User: How can a small protein grip a site that combines an extended strand, greasy side chains and scattered charges? The target is a bacterial DUF5678 domain-containing protein, and the binder is an 86-residue minibinder.

Target sequence: MAQQHQIPPVIMEEMTDPEELAKAQIQDARFDRNWTWFKTHSAEVYAHRGKCICVAGEELFVADTPEEVVALSEAAHPEDDGRLVQYIPKEKAVRIYANFR

Starting binder: GYFRIRIESEDDDEIEQAIDALIEAFKKLIKSVKNEDDRKFVVALLQALEDIRSNHSSDVKISSVTLTLRNELDAEKLKEIIKELQ

This is the structural model for those sequences.
Amino acid sequence: MAQQHQIPPVIMEEMTDPEELAKAQIQDARFDRNWTWFKTHSAEVYAHRGKCICVAGEELFVADTPEEVVALSEAAHPEDDGRLVQYIPKEKAVRIYANFR
Amino acid sequence: GYFRIRIESEDDDEIEQAIDALIEAFKKLIKSVKNEDDRKFVVALLQALEDIRSNHSSDVKISSVTLTLRNELDAEKLKEIIKELQ
Repeated sequence: MAQQHQIPPVIMEEMTDPEELAKAQIQDARFDRNWTWFKTHSAEVYAHRGKCICVAGEELFVADTPEEVVALSEAAHPEDDGRLVQYIPKEKAVRIYANFR
Repeated sequence: GYFRIRIESEDDDEIEQAIDALIEAFKKLIKSVKNEDDRKFVVALLQALEDIRSNHSSDVKISSVTLTLRNELDAEKLKEIIKELQ
């Protein structure tokens, strides 16, 4: 079939339903708390080079894969729909961009 | 304000291609983002898109991504990125 559209339209819509907005705001607040934890505990986080981490319920989980770390965090914090998942690189990258003005 | 991204196609490959294109665009953007709030926004967006990508197993249907915006400037940045992909 040679008529396939390569990329379909991506449409952005403002969310207006009050119930959906309330859920989004709660999720956003949970993510913000986990993000803040992540940023204020960087020494602990970056001790896990080469691993996947997840912050959920302001608690750190560590595993070899994203699927595994999500499973750990969901078992401990099933109500936290604002988890943060990150891969921690094995080596700290030294980038020429470090001297950006 | 909160926004939803909608992608419609009867072809799963087209939906996956659109999601992959968005992920790639935001991975490139995050390399140049210096504002902490903007970086948090892009990280949250990337994580939401990757979650959708890994869980996409249904037939063609509307895909939605819930995005959190700090102000109207973030909404305009996101609209610009999406427009460039079109």

Model: Such a site calls for backbone pairing, nonpolar packing and charge matching together. The binder's first strand pairs with the target's Ile11 to Met15, while its second helix lies against the target's Phe31 and Trp35. All structures and effects on binding here are computed by a model, not measured. Each step mutates the parent, meaning the best design so far.

User: What about Phe3Trp, Arg6Tyr and Glu14Gln? In the first strand, Phe3 packs against target Met12, Glu13 and Glu14, and Arg6 forms a salt bridge with target Glu13. The binder's helical Glu14 touches target Pro8.

Model: The calculation strongly disfavors them and finds no reliable pose. Added bulk or the missing charge may disturb strand pairing, but the causes can't be separated.

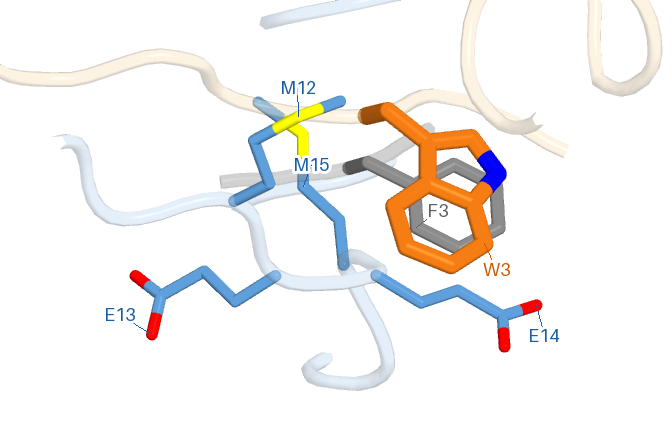
Phe3Trp by target Met12 to Met15, with the old side chain gray, the new orange and target residues blue. These views use one predicted model apiece and draw its polar contacts as dashes; the discussion ignores those that don't recur across predictions.

User: And Gln47Asn, Val65Phe and Leu78Ile? Gln47, in the second helix, hydrogen-bonds to the backbone of target Arg83 and Val85. Val65 has no lasting target contact, and Leu78 touches target Met12.

Model: Predicted affinity is about the same, so the parent stays. Asn47 keeps the Val85 bond, Ile78 still meets Met12, and Phe65 gains no steady partner. The shorter amide apparently suffices.

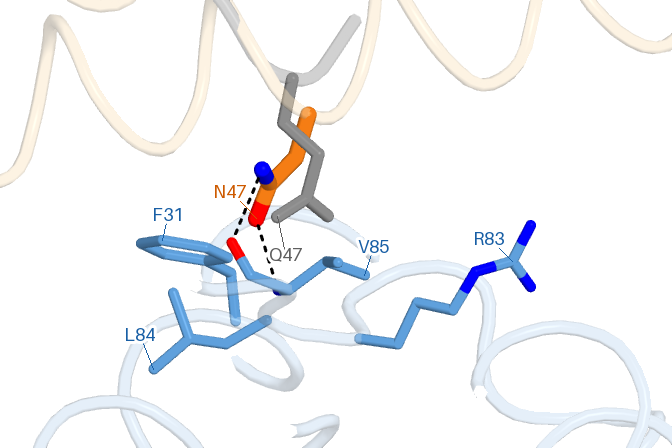
Gln47Asn near target Arg83, Leu84 and Val85.

User: What of Ile7Asp, Glu14His and Glu36Tyr? Ile7 rests on target Pro8 and Val10, binder Glu14 also meets Pro8, and Glu36 hydrogen-bonds to target Trp35.

Model: The modelled interface deteriorates sharply, leaving no trustworthy pose. A carboxylate against nonpolar residues is one plausible cause.

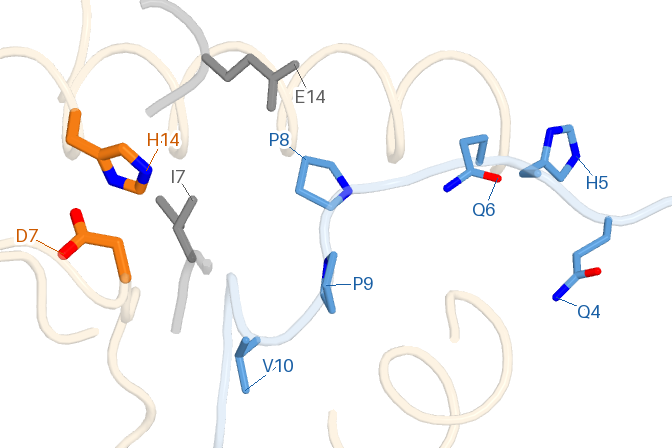
Ile7Asp and Glu14His near target Pro8 and Val10.

User: And Ile7Glu, Ser9Leu and Glu14Asn? All three original residues touch target Pro8.

Model: This is a far poorer predicted binder, again with an uncertain pose. Both acidic replacements of Ile7 fit a preference for hydrocarbon there, although binder Glu14 also changes each time.

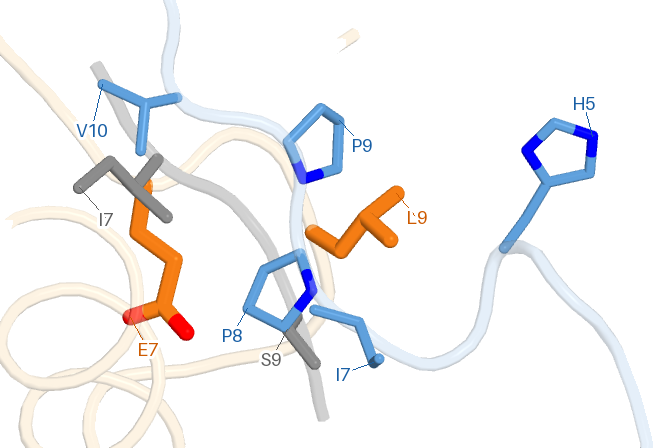
Ile7Glu and Ser9Leu around target Pro8, Pro9 and Val10.

User: Consider Ala44Lys, Thr68Lys and Ala75Met. Ala44, in the second helix, touches target Phe31. Thr68, in the second strand, meets target Asp28, and Ala75, in the third helix, grazes target Met12.

Model: Predicted affinity is higher, and this becomes the parent. Lys44 keeps the Phe31 contact and adds a salt bridge to Asp28, which Lys68 only brushes. Met75 packs against Met12. Lysine probably suits position 44 by offering hydrocarbon to the ring and charge to the acid, though the gain belongs to the trio.

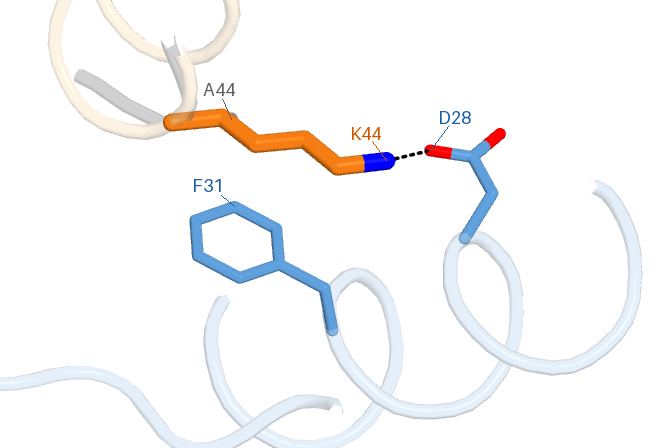
Ala44Lys beside target Asp28 and Phe31.

User: What about Phe3Tyr, Glu36Gly and Leu78Arg? Here Phe3 touches target Glu13 and Glu14, Glu36 pairs with target Lys39, and Leu78 lies against target Met12.

Model: They are heavily disfavored by the calculation. Tyr3 and Arg78 both touch Met12, but Gly36 loses the salt bridge. Glycine may also loosen the helix, and arginine brings charge to a greasy patch.

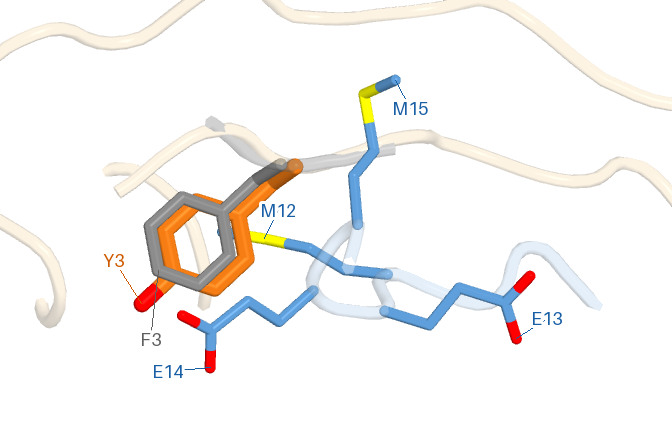
Phe3Tyr along target Met12 to Met15.

User: And Glu36Val, Lys40Pro and Lys68Arg? Glu36 pairs with target Lys39, Lys40 bridges to target Asp32 while touching Phe31 and Trp35, and Lys68 skims target Asp28.

Model: Predicted affinity is much lower. Both salt bridges disappear, although Pro40 still touches Trp35 and Arg68 hydrogen-bonds to target Gln27. Proline, lacking a backbone NH, may also distort the second helix.

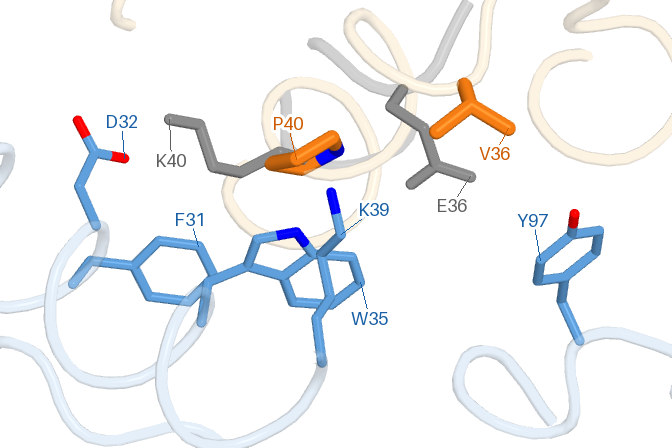
Lys40Pro and Glu36Val near target Asp32, Trp35 and Lys39.

User: What does Tyr2Phe do alone? Tyr2, in the first strand, nestles among target Met15, Leu21, Ala24, Gln25 and Asp28, hydrogen-bonding to that aspartate.

Model: The modelled interface is essentially as good, and the parent is retained. Phe2 keeps the packing and the backbone bond to Met15, so the hydroxyl's bond to Asp28 seems dispensable.

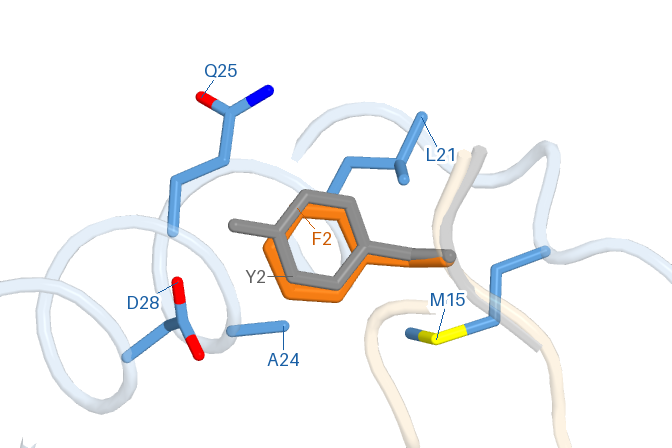
Tyr2Phe among target Met15, Leu21, Ala24, Gln25 and Asp28.

User: How about Val43Thr, Ser54Arg and Lys79Arg? In the second helix, Val43 touches target Trp35 and Ser54 has no steady partner. Lys79 grazes target Met12.

Model: The result is a better predicted binder and the new parent. Thr43 keeps the Trp35 contact, Arg79 packs against Met12, and Arg54 reaches target Val70. The added packing may outweigh Arg54's closeness to the like-charged target Arg83, but no mutation is isolated.

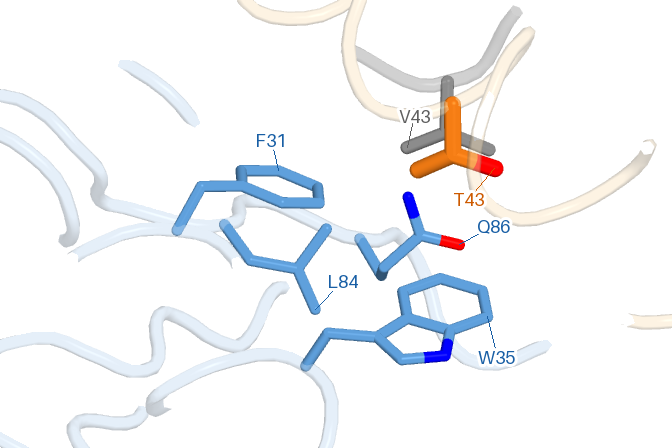
Val43Thr near target Phe31, Trp35, Leu84 and Gln86.

User: And Phe3Trp by itself? Phe3 lies along target Met12, Glu13 and Glu14.

Model: The calculation disfavors it. Trp3 touches the same residues, while contacts elsewhere lapse, including binder Arg79 with Met12. The larger ring may nudge its neighbors out of place.

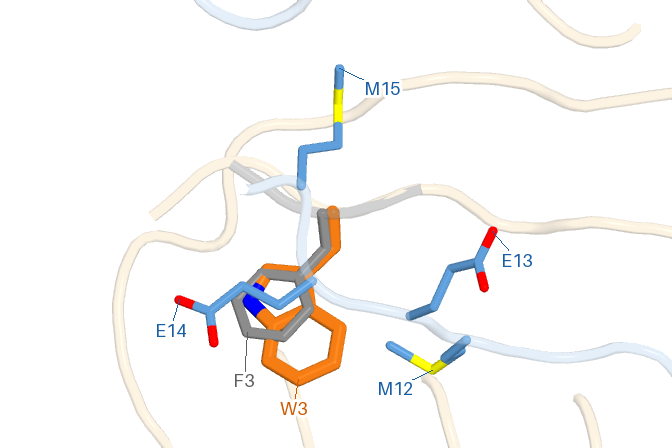
Phe3Trp next to target Met12 to Met15.

User: What of Gln17Arg, Gln47Asn and Arg54Ser? Gln17, in the first helix, brushes target Gln6. Gln47 contacts target Arg83 to Val85, and Arg54 touches target Val70.

Model: Predicted affinity is lower. Arg17 bonds to Gln6's backbone, Asn47 holds only Val85, and Ser54 loses Val70. Since Asn47 was tolerated earlier, the other two mutations are likelier causes.

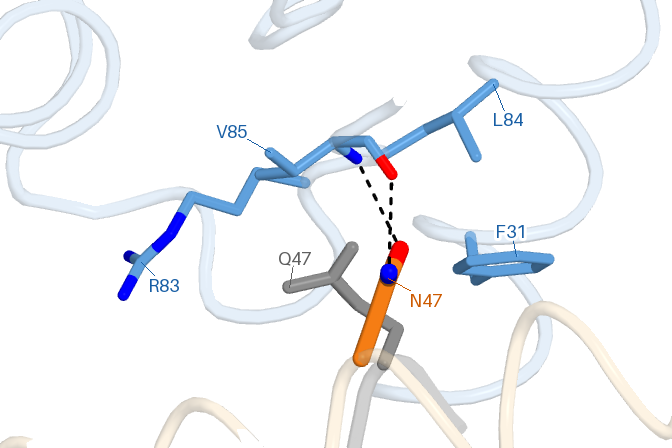
Gln47Asn by target Phe31 and Arg83 to Val85.

User: And Arg6Ile? Arg6 pairs its backbone with target Ile11 and its charge with target Glu13.

Model: The modelled interface deteriorates greatly. Ile6 keeps the backbone bond and packs against both residues, but the salt bridge is gone. Nonpolar contact apparently can't replace that charge pairing.

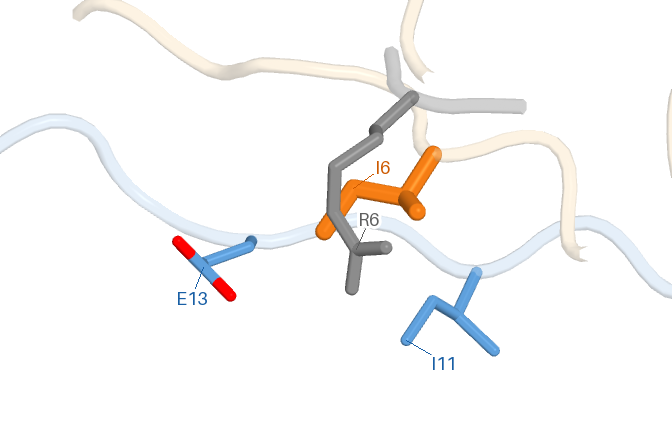
Arg6Ile opposite target Ile11 and Glu13.

User: What about Leu69Lys? This loop leucine only just reaches target Met12.

Model: It is favored by the calculation and carried forward. Lys69 forms a salt bridge with target Glu14, probably a better use of this position than marginal packing. Binder Glu8 also gains a backbone bond to target Pro9, while Phe3 loses contact with target Glu13 and Glu14.

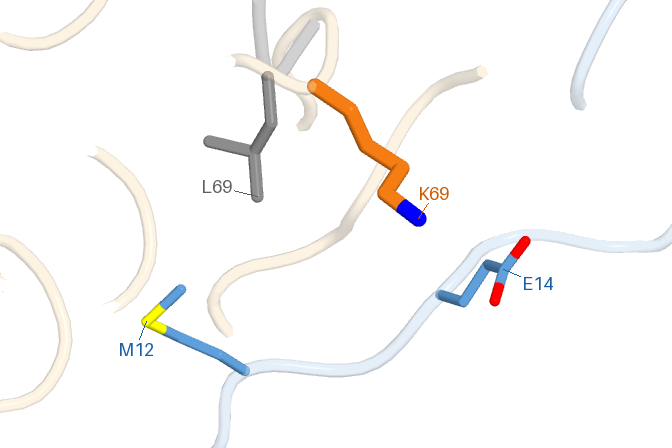
Leu69Lys near target Met12 and Glu14.

User: Consider Tyr2Phe, Arg6Ile and Val42Ala. Tyr2 bonds to target Asp28, Arg6 pairs with target Glu13, and helical Val42 makes no regular target contact.

Model: Together they give a much poorer predicted binder. Phe2 keeps its packing, Ala42 stays clear of the target, and Ile6 forfeits the salt bridge. Given the single mutations, Arg6Ile is the likeliest cause.

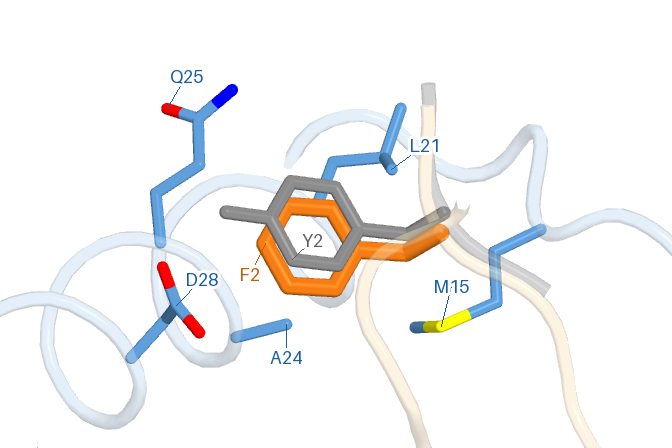
Tyr2Phe beside target Met15, Leu21 and Asp28.

User: And Tyr2Phe alone in this parent, where Tyr2 still lies between target Met15 and Asp28?

Model: Predicted affinity is again roughly unchanged, so Tyr2 stays. Phe2 drops the Asp28 hydrogen bond but keeps its packing partners, suggesting that the ring does the work.

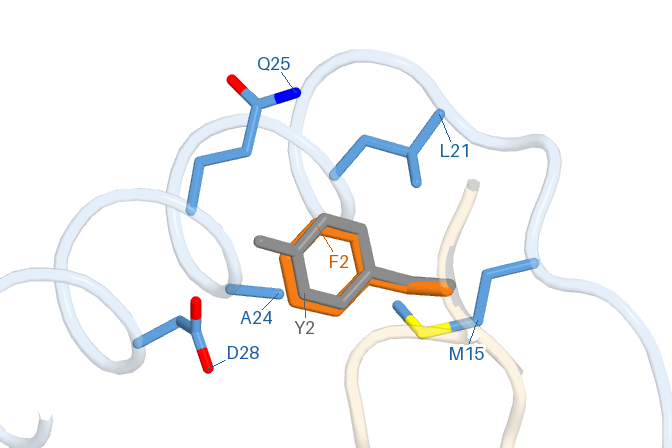
Tyr2Phe against target Met15, Ala24 and Asp28.

User: How about Arg6Leu, Lys40Tyr and Gln86Val? Arg6 and Lys40 form salt bridges with target Glu13 and Asp32, respectively. Terminal Gln86 skims target Ile7 to Val10.

Model: The calculation strongly disfavors the set. Leu6 retains only its backbone bond, Tyr40 packs against target Phe31 and Trp35, and Val86 grazes target Ile7. Losing both salt bridges is a likely reason, consistent with the other replacements at 6 and 40.

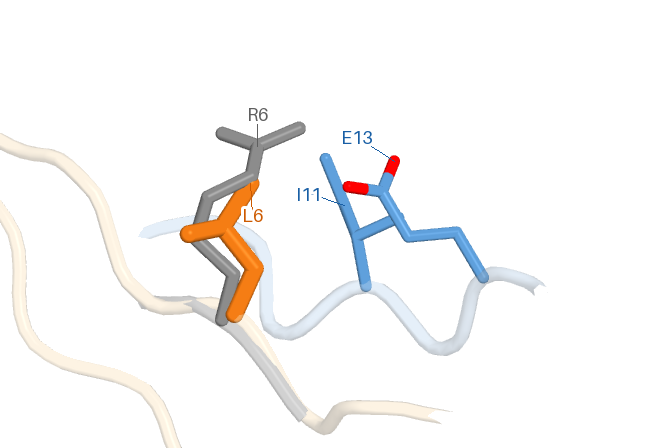
Arg6Leu facing target Ile11 and Glu13.

User: What of Tyr2Phe, Glu36Asp and Gln47Asn? Tyr2 bonds to target Asp28, Glu36 pairs with target Lys39, and Gln47 lies along target Arg83 to Val85.

Model: The modelled interface holds about level, and the parent stands. Phe2 keeps its packing, Asp36 the salt bridge, and Asn47 the Val85 backbone bond. Each seems to preserve the chemistry that matters.

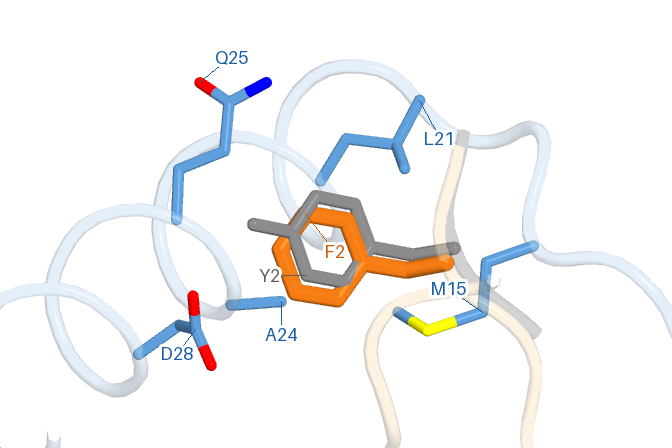
Tyr2Phe near target Leu21, Gln25 and Asp28.

User: And Arg4His, Gln17Met and Arg79Met? Arg4, in the first strand, bridges to target Glu13 and Glu20. Gln17 brushes target His5 to Ile7, and Arg79 touches target Met12.

Model: Predicted affinity is far lower. Met17 packs against His5 and Gln6, and Met79 against Met12. His4 keeps the backbone pairing and hydrogen-bonds to Glu20, but neither salt bridge survives. Short, mostly neutral histidine probably serves these acids poorly, though the methionines may contribute.

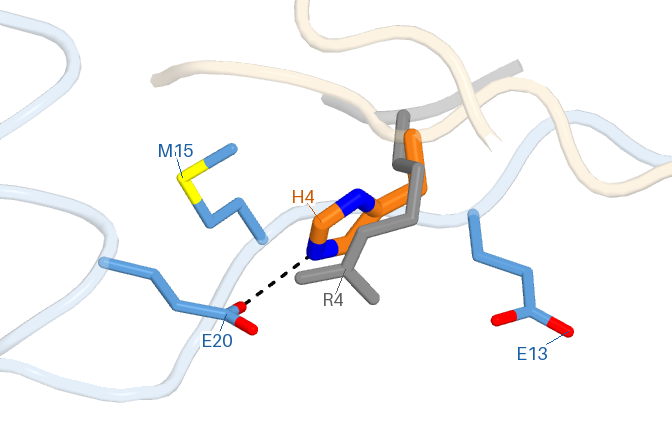
Arg4His among target Glu13, Met15 and Glu20.

User: Which design is best overall, and what does this target want?

Model: The best carries Val43Thr, Ala44Lys, Ser54Arg, Thr68Lys, Leu69Lys, Ala75Met and Lys79Arg. It is a far better predicted binder than the start, with a confidently modelled interface.

Final binder: GYFRIRIESEDDDEIEQAIDALIEAFKKLIKSVKNEDDRKFVTKLLQALEDIRRNHSSDVKISSVTLKKRNELDMEKLREIIKELQ

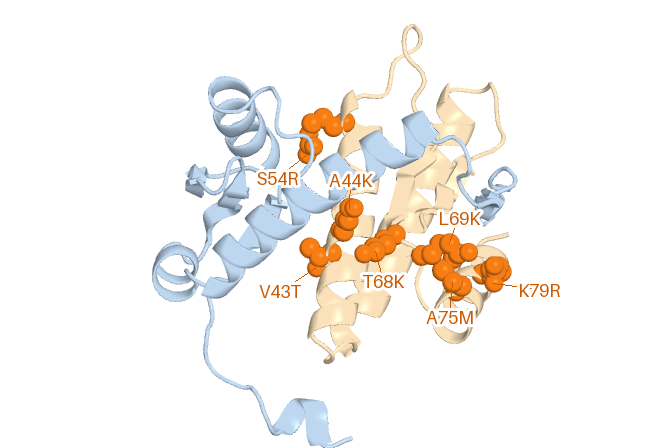
The final complex, with the target pale blue, the binder pale orange and side chains that differ from the start as orange spheres.

The predictions favor a first strand paired with the target's backbone, carrying tyrosine or phenylalanine at binder position 2 and phenylalanine at 3. They favor positive side chains facing the target's acids: Arg6 at Glu13 and Lys69 at Glu14, both supported by single mutations. Grouped mutations also point to Arg4 at Glu13 and Glu20, Lys40 at Asp32, and Lys44 at Asp28.

With similarly indirect support, they favor an acid at binder position 36 for target Lys39, an amide at 47 for target Val85's backbone, and nonpolar side chains at 7 and 78 for target Pro8 and Met12. They argue against trading salt bridges for hydrophobic contact and against tryptophan at 3. More tentatively, avoid acids at 7 and glycine or proline in the second helix.